# Fitting an antibody to a cupin's loops and proline-rich tail

An arginine on a surface loop, met by two aromatic rings of the antibody, marks this site on a cupin domain-containing protein from a Chloroflexota bacterium. Nearby lie several glutamates and a tail of prolines.

The target's sequence is: MKITSRPESLKTEKPAEREHFTGRTALRGLMEAAQPGSIFAAVVRFEPGARNNWHSHPGGQLLHVIEGEGWVQVRGQKPQRIELHDTVAADPGEEHWHGAGSQKPMSHLAVAAGETRWLEESPPPPD

The starting binder is an antibody Fv: VH: QVQLQESGPGLVKPSETLSLTCTVSGFSVSKRALHWVRQAPGKGLEWLGVIFSKENTFYNTPFTSRLTISVDTSKNQFSLKLSSVTAADTAVYYCARSKSGALSHWGQGTLVTVSS VL: EIVLTQSPDFQSVTPKEKVTITCRASQSIYAYVHWYQQKPDQSPKLLIKHVKTLHSGIPSRFSGSGSGTDFTLTINSLEAEDAATYYCQQFLYTPLTFGQGTKLEIK

Modelled complex:
Amino acid sequence: MKITSRPESLKTEKPAEREHFTGRTALRGLMEAAQPGSIFAAVVRFEPGARNNWHSHPGGQLLHVIEGEGWVQVRGQKPQRIELHDTVAADPGEEHWHGAGSQKPMSHLAVAAGETRWLEESPPPPD
Amino acid sequence: QVQLQESGPGLVKPSETLSLTCTVSGFSVSKRALHWVRQAPGKGLEWLGVIFSKENTFYNTPFTSRLTISVDTSKNQFSLKLSSVTAADTAVYYCARSKSGALSHWGQGTLVTVSS
Amino acid sequence: EIVLTQSPDFQSVTPKEKVTITCRASQSIYAYVHWYQQKPDQSPKLLIKHVKTLHSGIPSRFSGSGSGTDFTLTINSLEAEDAATYYCQQFLYTPLTFGQGTKLEIK
Repeated sequence: MKITSRPESLKTEKPAEREHFTGRTALRGLMEAAQPGSIFAAVVRFEPGARNNWHSHPGGQLLHVIEGEGWVQVRGQKPQRIELHDTVAADPGEEHWHGAGSQKPMSHLAVAAGETRWLEESPPPPD
Repeated sequence: QVQLQESGPGLVKPSETLSLTCTVSGFSVSKRALHWVRQAPGKGLEWLGVIFSKENTFYNTPFTSRLTISVDTSKNQFSLKLSSVTAADTAVYYCARSKSGALSHWGQGTLVTVSS
Repeated sequence: EIVLTQSPDFQSVTPKEKVTITCRASQSIYAYVHWYQQKPDQSPKLLIKHVKTLHSGIPSRFSGSGSGTDFTLTINSLEAEDAATYYCQQFLYTPLTFGQGTKLEIK
């Protein structure tokens, strides 16, 4: 068991990789996968209009909005708004994107299993 | 330079399967969303479907039972198969690639006539 | 399924006039619309992305506007080469759908 304090965790925040994100986004690692296929976790902070590419996780992904509001969209479906304290459960292999809307920032906890399969750039948010 | 080119028979008999291939260059078929769109003579554009991956292929509602879109990464091609064709399937068939649903690159189109 | 209805179906136009084509969606599509131009015997050509962003190489006389259910394509100072059929297209979700088309002809 490893405990990371809030001050230690906050020091790890860094800009997200531009290859897989659009707009200003910061990522703060909470837990690295102990082995291939184990869960890993991060907090992701999106400035207005920022979002990740389409992607999936072989073991699925859980998101929990901890600040602001934003959007999520599953491939082929309507984008859906997500608000503070909403929880999103993406199924194993389900292609989706998420991020902030055009006007407000959004932060969420992410927990996922399996290495991210990054795909193409996502569309601008609906609003 | 990005290019898409449709190929296949121009004449298909009713009840048979229409089969077309789109050969692409300047990008990998595995890297973009790839569409088929058709246009009956004198009519508007009709979206048939898109392939993002084997697990994410979407078809227009009237075609879900007859249409298959697939990719061949080794040949950098993607294809369309439409079974049980009728005269209503006579059209110019286009392949296209998109980003964020915007069909920025189109093939030149190929006319397929369904006739006895 | 989202139905897009364009207006007018056909318009005979004079060069240098301002031309307006409308596209109405059967439900809100936010700003998720693209526009295409198709000249006789040619493939469609992407014209405007995401309501108002001109695609690379498209002249500035073309513009787009709208949100929700009502969208407009405008050609300021029409040129003879703009005689074509114009389509709107939604990309909110599949199936992707096109409007029925608006044909512009030169008087």

All structures and outcomes here are computed, and none has been checked by experiment. Numbering runs sequentially along each chain, not by an antibody scheme. Binder residues are marked heavy or light, and all others belong to the target.

At the start, CDR-H2 faces the arginine, R75, and nearby E95, while CDR-H3 reaches E121 and P123. CDR-L3 follows the stretch from Q73 to P79, and CDR-L1 and CDR-L2 meet the tail. Each mutant is made from, and compared with, the best design so far.

## The loop around R75

What comes of changing heavy F to Q at positions 52 and 58, light H to V at position 50 and light Y to Q at position 93?

Computed binding goes down sharply. Originally both heavy phenylalanines rest on R75, light H50 touches P124, and light Y93 lies against Q77 and K78. The mutant cannot be placed reliably, so its contacts are unknown. Removing so many rings probably costs packing surface.

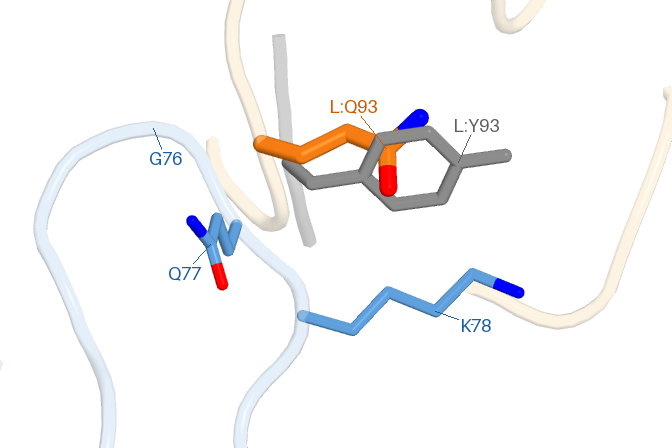
Light Y to Q at position 93, with the old side chain gray, the new one orange, and target G76, Q77 and K78 blue. Only one of the repeated predictions is pictured each time, with dashes for its possible hydrogen bonds; the discussion ignores those that don't recur across predictions.

What about heavy F to Q at position 52 with heavy N to K at position 56?

This is a much poorer predicted binder. Both original residues contact R75, and heavy N56 also hydrogen-bonds to E95. No dependable complex emerges. Lysine could suit the glutamate, but might also repel the arginine.

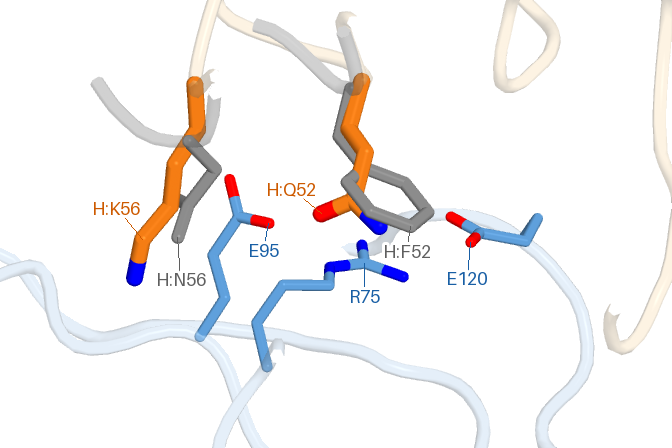
Heavy F to Q at position 52 and N to K at position 56, overlaid on the earlier pose beside R75, E95 and E120.

How does a mutant fare with heavy F to Y at position 52, heavy N to R at position 56, light Y to M at position 93 and light L to W at position 96?

Predicted affinity is far lower. Heavy R56 forms a salt bridge with E95, but the ring at heavy 52 moves from R75 to E120, and neither new light residue holds a steady contact. Heavy F58 and light T94 both let go of G76, which suggests that the salt bridge comes at the cost of fit around the loop.

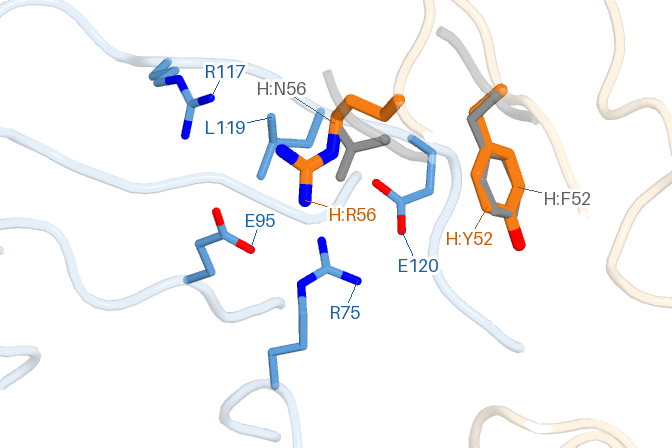
Heavy N to R at position 56 and F to Y at position 52 near R75, E95 and E120, with the old binder overlaid on the new pose.

What follows from heavy F to Y at position 52, S to N at position 53 and N to Q at position 56, plus light Q to Y at position 27?

The set is computed to be strongly unfavorable. It alters both hydrogen-bond partners of E95, heavy S53 and heavy N56, and removes light Q27, which bonds to K78. The replacements can form hydrogen bonds but may have the wrong reach; the pose is too uncertain to tell.

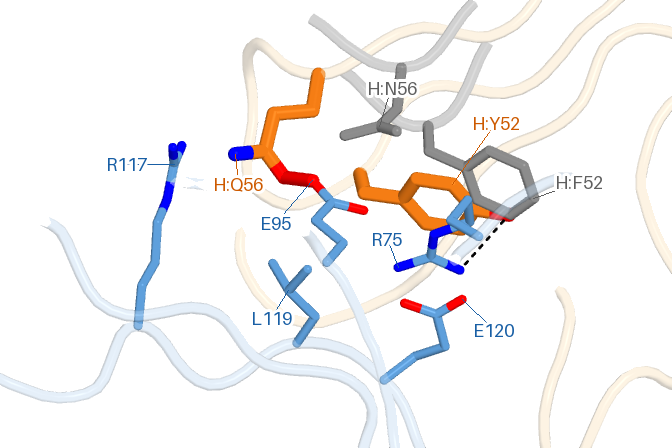
Heavy F to Y at position 52 and N to Q at position 56, with R75, E95 and L119.

And heavy S to R at position 53, heavy S to Y at position 100, light L to Y at position 92 and light T to Q at position 94?

Together they are predicted to impair binding severely. Heavy Y100 extends its position's contact from P123 to E121 and P124, and light Y92 keeps the leucine's contacts. However, heavy R53 trades E95 for the backbone of W118, heavy F52 leaves R75, and light Q94 only grazes the loop where threonine bonds to G76. Added packing apparently cannot replace those anchors.

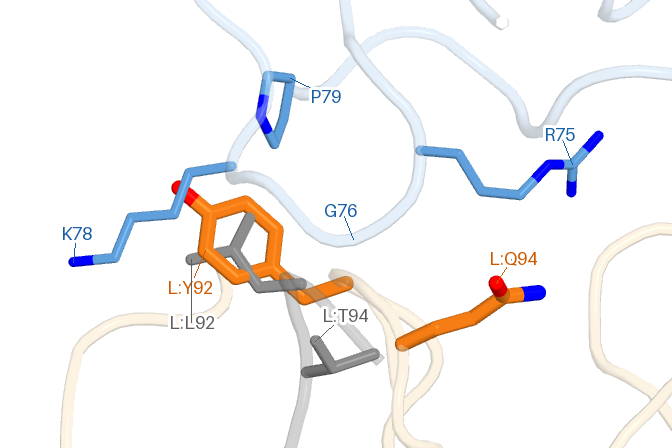
Light L to Y at position 92 and T to Q at position 94, beside R75, G76, K78 and P79.

## The proline tail and the patch around E95

What happens with heavy F to N at position 58 and light Y to F at position 32?

Computed binding falls steeply. Heavy F58 normally covers R75 and G76, while light Y32 lies on P125 and P126 and hydrogen-bonds to the backbone of P124. The new arrangement is unresolved, but asparagine offers less surface and phenylalanine lacks tyrosine's hydroxyl, so either change could matter.

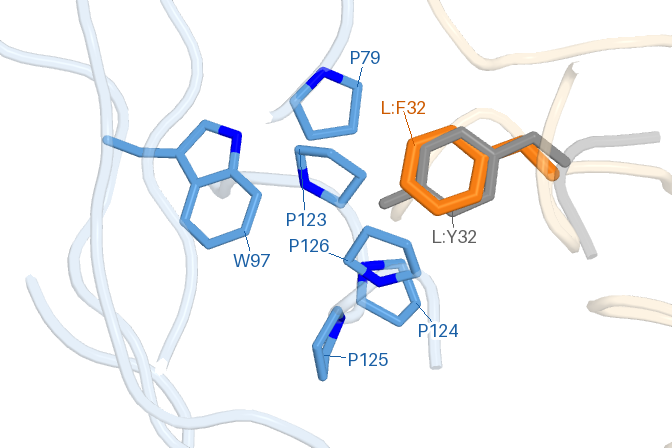
Light Y to F at position 32, with W97 and the prolines P123 to P126.

How does heavy S to Y at position 53 combine with light Y to G at position 93?

The pair makes a far poorer predicted binder. A bulky ring replaces the small partner of E95, and the side chain against Q77 and K78 disappears. With no trustworthy pose, crowding and a looser CDR-L3 are only possible explanations.

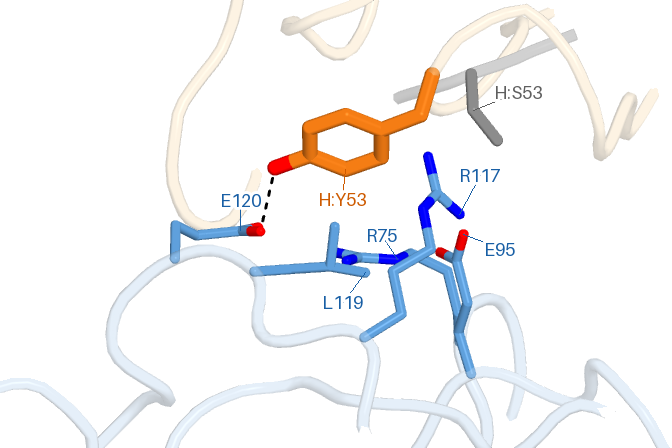
Heavy S to Y at position 53, near E95, L119 and E120.

What if the heavy chain takes F to K at position 52 and S to F at position 53?

Predicted affinity is much lower. The ring against R75 becomes a like charge, and phenylalanine's side chain cannot copy serine's bond to E95. Both are plausible penalties, though the mutant's contacts cannot be established.

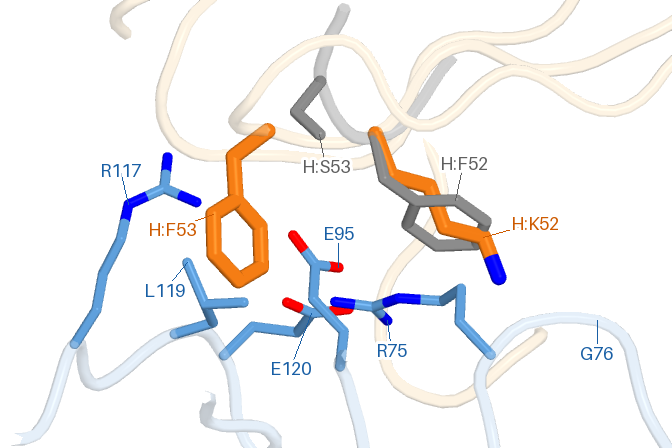
Heavy F to K at position 52 and S to F at position 53, overlaid on the earlier pose near R75, E95 and L119.

Where do heavy S to R at position 53 and light Y to F at position 32 lead?

They are computed to be highly unfavorable. The hydroxyls available to E95 and the P124 backbone both go, and no clear binding mode remains. Each mutation has now fared badly in two combinations, but neither is tested alone.

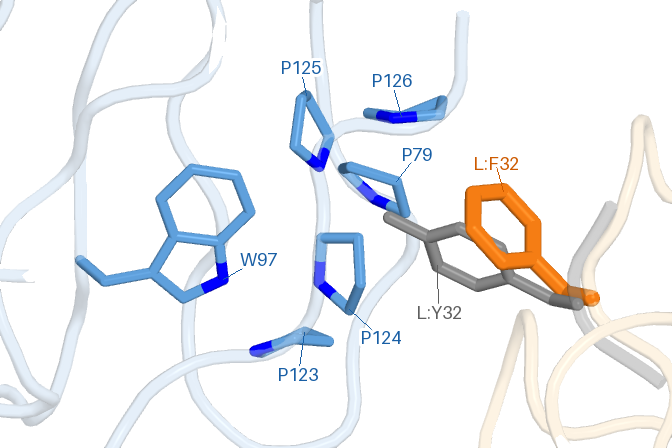
Light Y to F at position 32, overlaid on the earlier pose beside P124, P125 and P126.

What is the effect of heavy N to L at position 56, heavy S to R at position 100, light Y to L at position 30 and light Y to E at position 93?

Computed binding drops a long way. The original residues span the site, from heavy N56 at E95 to light Y30 against W71 and P126. The new charges look complementary to E121 and K78, yet there is no reliable structure to support either pairing.

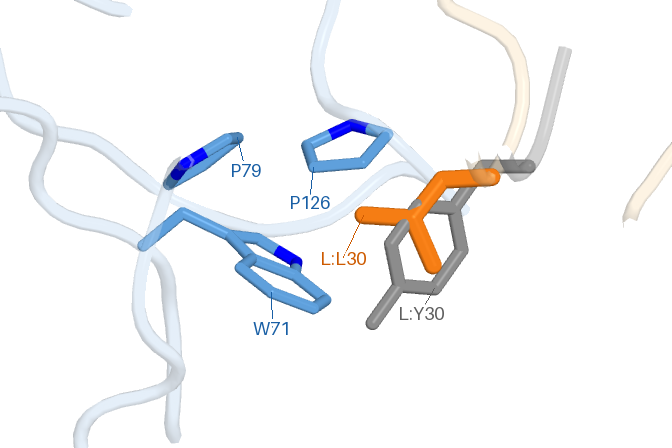
Light Y to L at position 30, with W71, P79 and P126.

How about heavy N to D at position 56 with light Y to F at position 93?

These mutations are predicted to impair binding greatly. Phenylalanine keeps the ring that meets Q77 and K78, while aspartate turns a hydrogen-bond donor beside E95 into a negative charge. Repulsion is a reasonable guess, but the uncertain pose cannot confirm it.

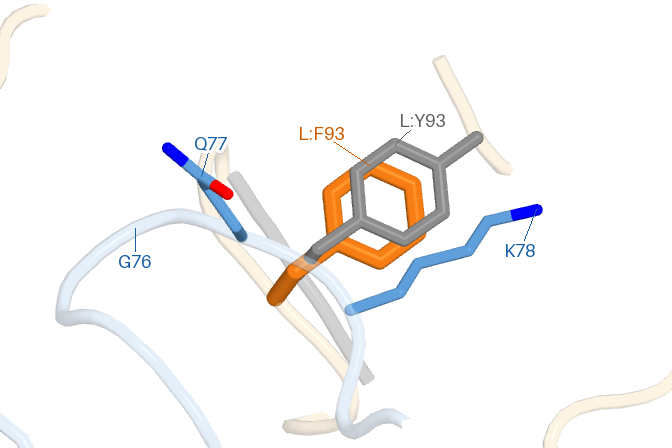
Light Y to F at position 93, beside G76, Q77 and K78.

What do heavy N to L at position 56 and light Y to L at position 30 do as a pair?

Predicted affinity is again far lower. Leucine has no polar group for E95 and no flat face for W71 and P126. The mutant's placement is unclear, but these two mutations suffice for a large loss without the charges that accompany them earlier.

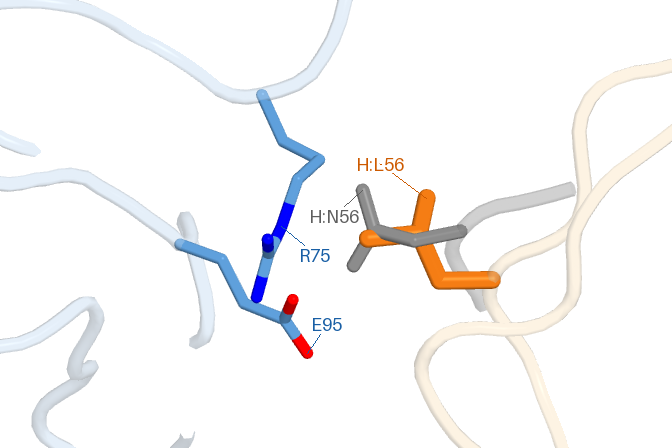
Heavy N to L at position 56, with R75 and E95.

## The stretch from Q73 to P79 and the residues before the tail

What results from light Q to Y at position 27 and light T to Y at position 94?

The mutant is a much poorer predicted binder. Light Y27 loses glutamine's bond to K78. Light Y94 leans on R75 and G76 and keeps the backbone-to-backbone bond, but lacks threonine's side-chain bond to G76. Contacts also vanish between heavy F58 and G76, light Y30 and W71, and light Y32 and P125, suggesting that the added bulk shifts the fit.

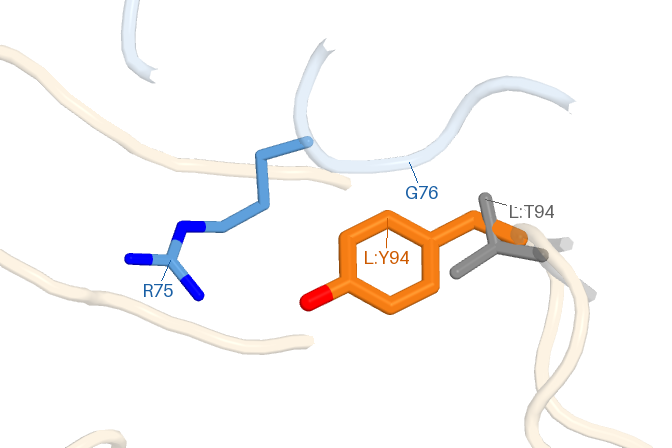
Light T to Y at position 94, next to R75 and G76.

What if the light chain takes Y to R at position 30 and L to V at position 92?

Computed binding goes down markedly. The ring against W71 and P126 gives way to a flexible, charged side chain, and the residue on K78 and P79 shortens. Without a credible pose, contacts cannot separate the two effects.

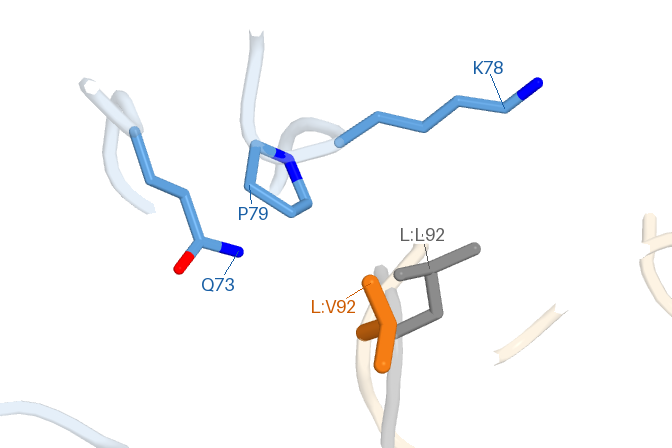
Light L to V at position 92, overlaid on the earlier pose with Q73, K78 and P79.

How does heavy F to Q at position 58 fare alongside light Y to W at position 30, L to E at position 92 and Y to L at position 93?

The combination is computed to be very unfavorable. All four original residues provide packing, and those against R75 and G76 (heavy 58) and K78 and P79 (light 92) turn polar. Lost nonpolar surface may contribute, although the new contacts are unknown.

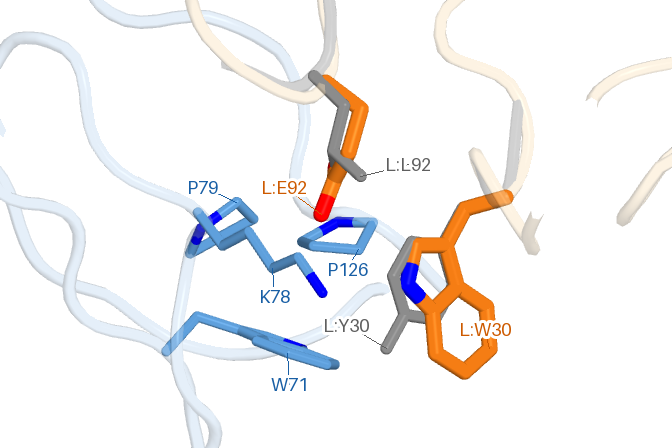
Light L to E at position 92 and Y to W at position 30, overlaid on the earlier pose near W71, K78, P79 and P126.

What comes of heavy F to Y at position 52, heavy S to I at position 53, light L to V at position 92 and light Y to M at position 93?

Predicted affinity is far higher, and all four mutations carry forward into the best design so far. Heavy I53 gives up serine's bond to E95 and settles against L119 and E120. Heavy Y52 stays on R75, light V92 keeps its packing and its backbone bond to Q73, and light M93 still lies along Q77 and K78. Elsewhere, heavy K54 reaches L119, light Y30 reaches P79, and light S28 gains a backbone hydrogen bond with K78.

Isoleucine against leucine is a natural hydrophobic match, though no mutant isolates its effect. The other three mutations also appear in much poorer predicted binders, so the accompanying changes seem to matter.

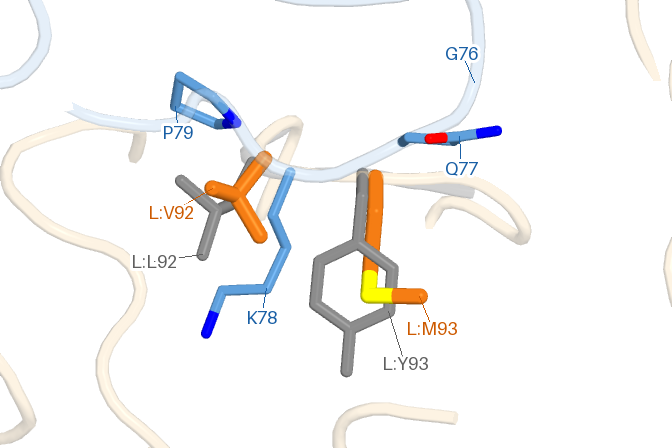
Light L to V at position 92 and Y to M at position 93, with G76, Q77, K78 and P79.

On that background, what do heavy K to S at position 54 and heavy S to I at position 100 do?

They are predicted to improve binding, and both are kept. Heavy S54 retains the contact with L119 and adds a hydrogen bond to E95, although heavy N56 no longer rests against that glutamate. Heavy I100 touches E121 as well as P123. A hydroxyl for E95 and more nonpolar surface beside the proline could each help.

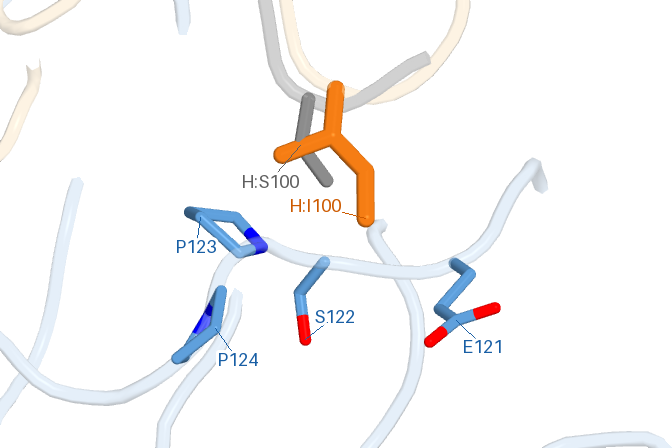
Heavy S to I at position 100, beside E121, S122, P123 and P124.

## The whole interface

The best design overall carries heavy Y52, I53, S54 and I100 with light V92 and M93, and is a far better predicted binder than the start.

Its sequence is: VH: QVQLQESGPGLVKPSETLSLTCTVSGFSVSKRALHWVRQAPGKGLEWLGVIYISENTFYNTPFTSRLTISVDTSKNQFSLKLSSVTAADTAVYYCARSKIGALSHWGQGTLVTVSS VL: EIVLTQSPDFQSVTPKEKVTITCRASQSIYAYVHWYQQKPDQSPKLLIKHVKTLHSGIPSRFSGSGSGTDFTLTINSLEAEDAATYYCQQFVMTPLTFGQGTKLEIK

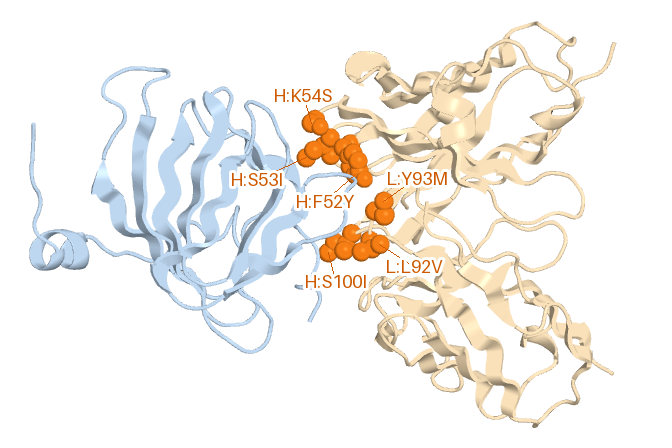
The final complex, with the target pale blue, the binder pale orange and side chains that differ from the start as orange spheres.

What does this target want from a binder?

On the heavy chain, the predictions favor aromatic rings at 52 and 58 against R75, branched nonpolar side chains at 53 and 100 against L119 and P123, and a small hydrogen-bond donor at 54 for E95. Heavy K99, never varied, supplies a salt bridge to E121.

On the light chain, they favor tyrosines at 30 and 32 and histidine at 50 along the prolines, glutamine at 27 for K78, nonpolar side chains at 92 and 93 along Q77 to P79, and threonine at 94 to bond with the G76 backbone.

They argue against replacing the rings beside R75 with amides or lysine, enlarging light 94, or giving up light Y30 and Y32. Every mutant altering heavy N56 also has much lower predicted affinity, although that residue is not among the final contacts. Because all mutations come in groups, these preferences are inferences. The clearest pattern is that computed binding rises only when new contacts leave the hold on R75 and G76 intact.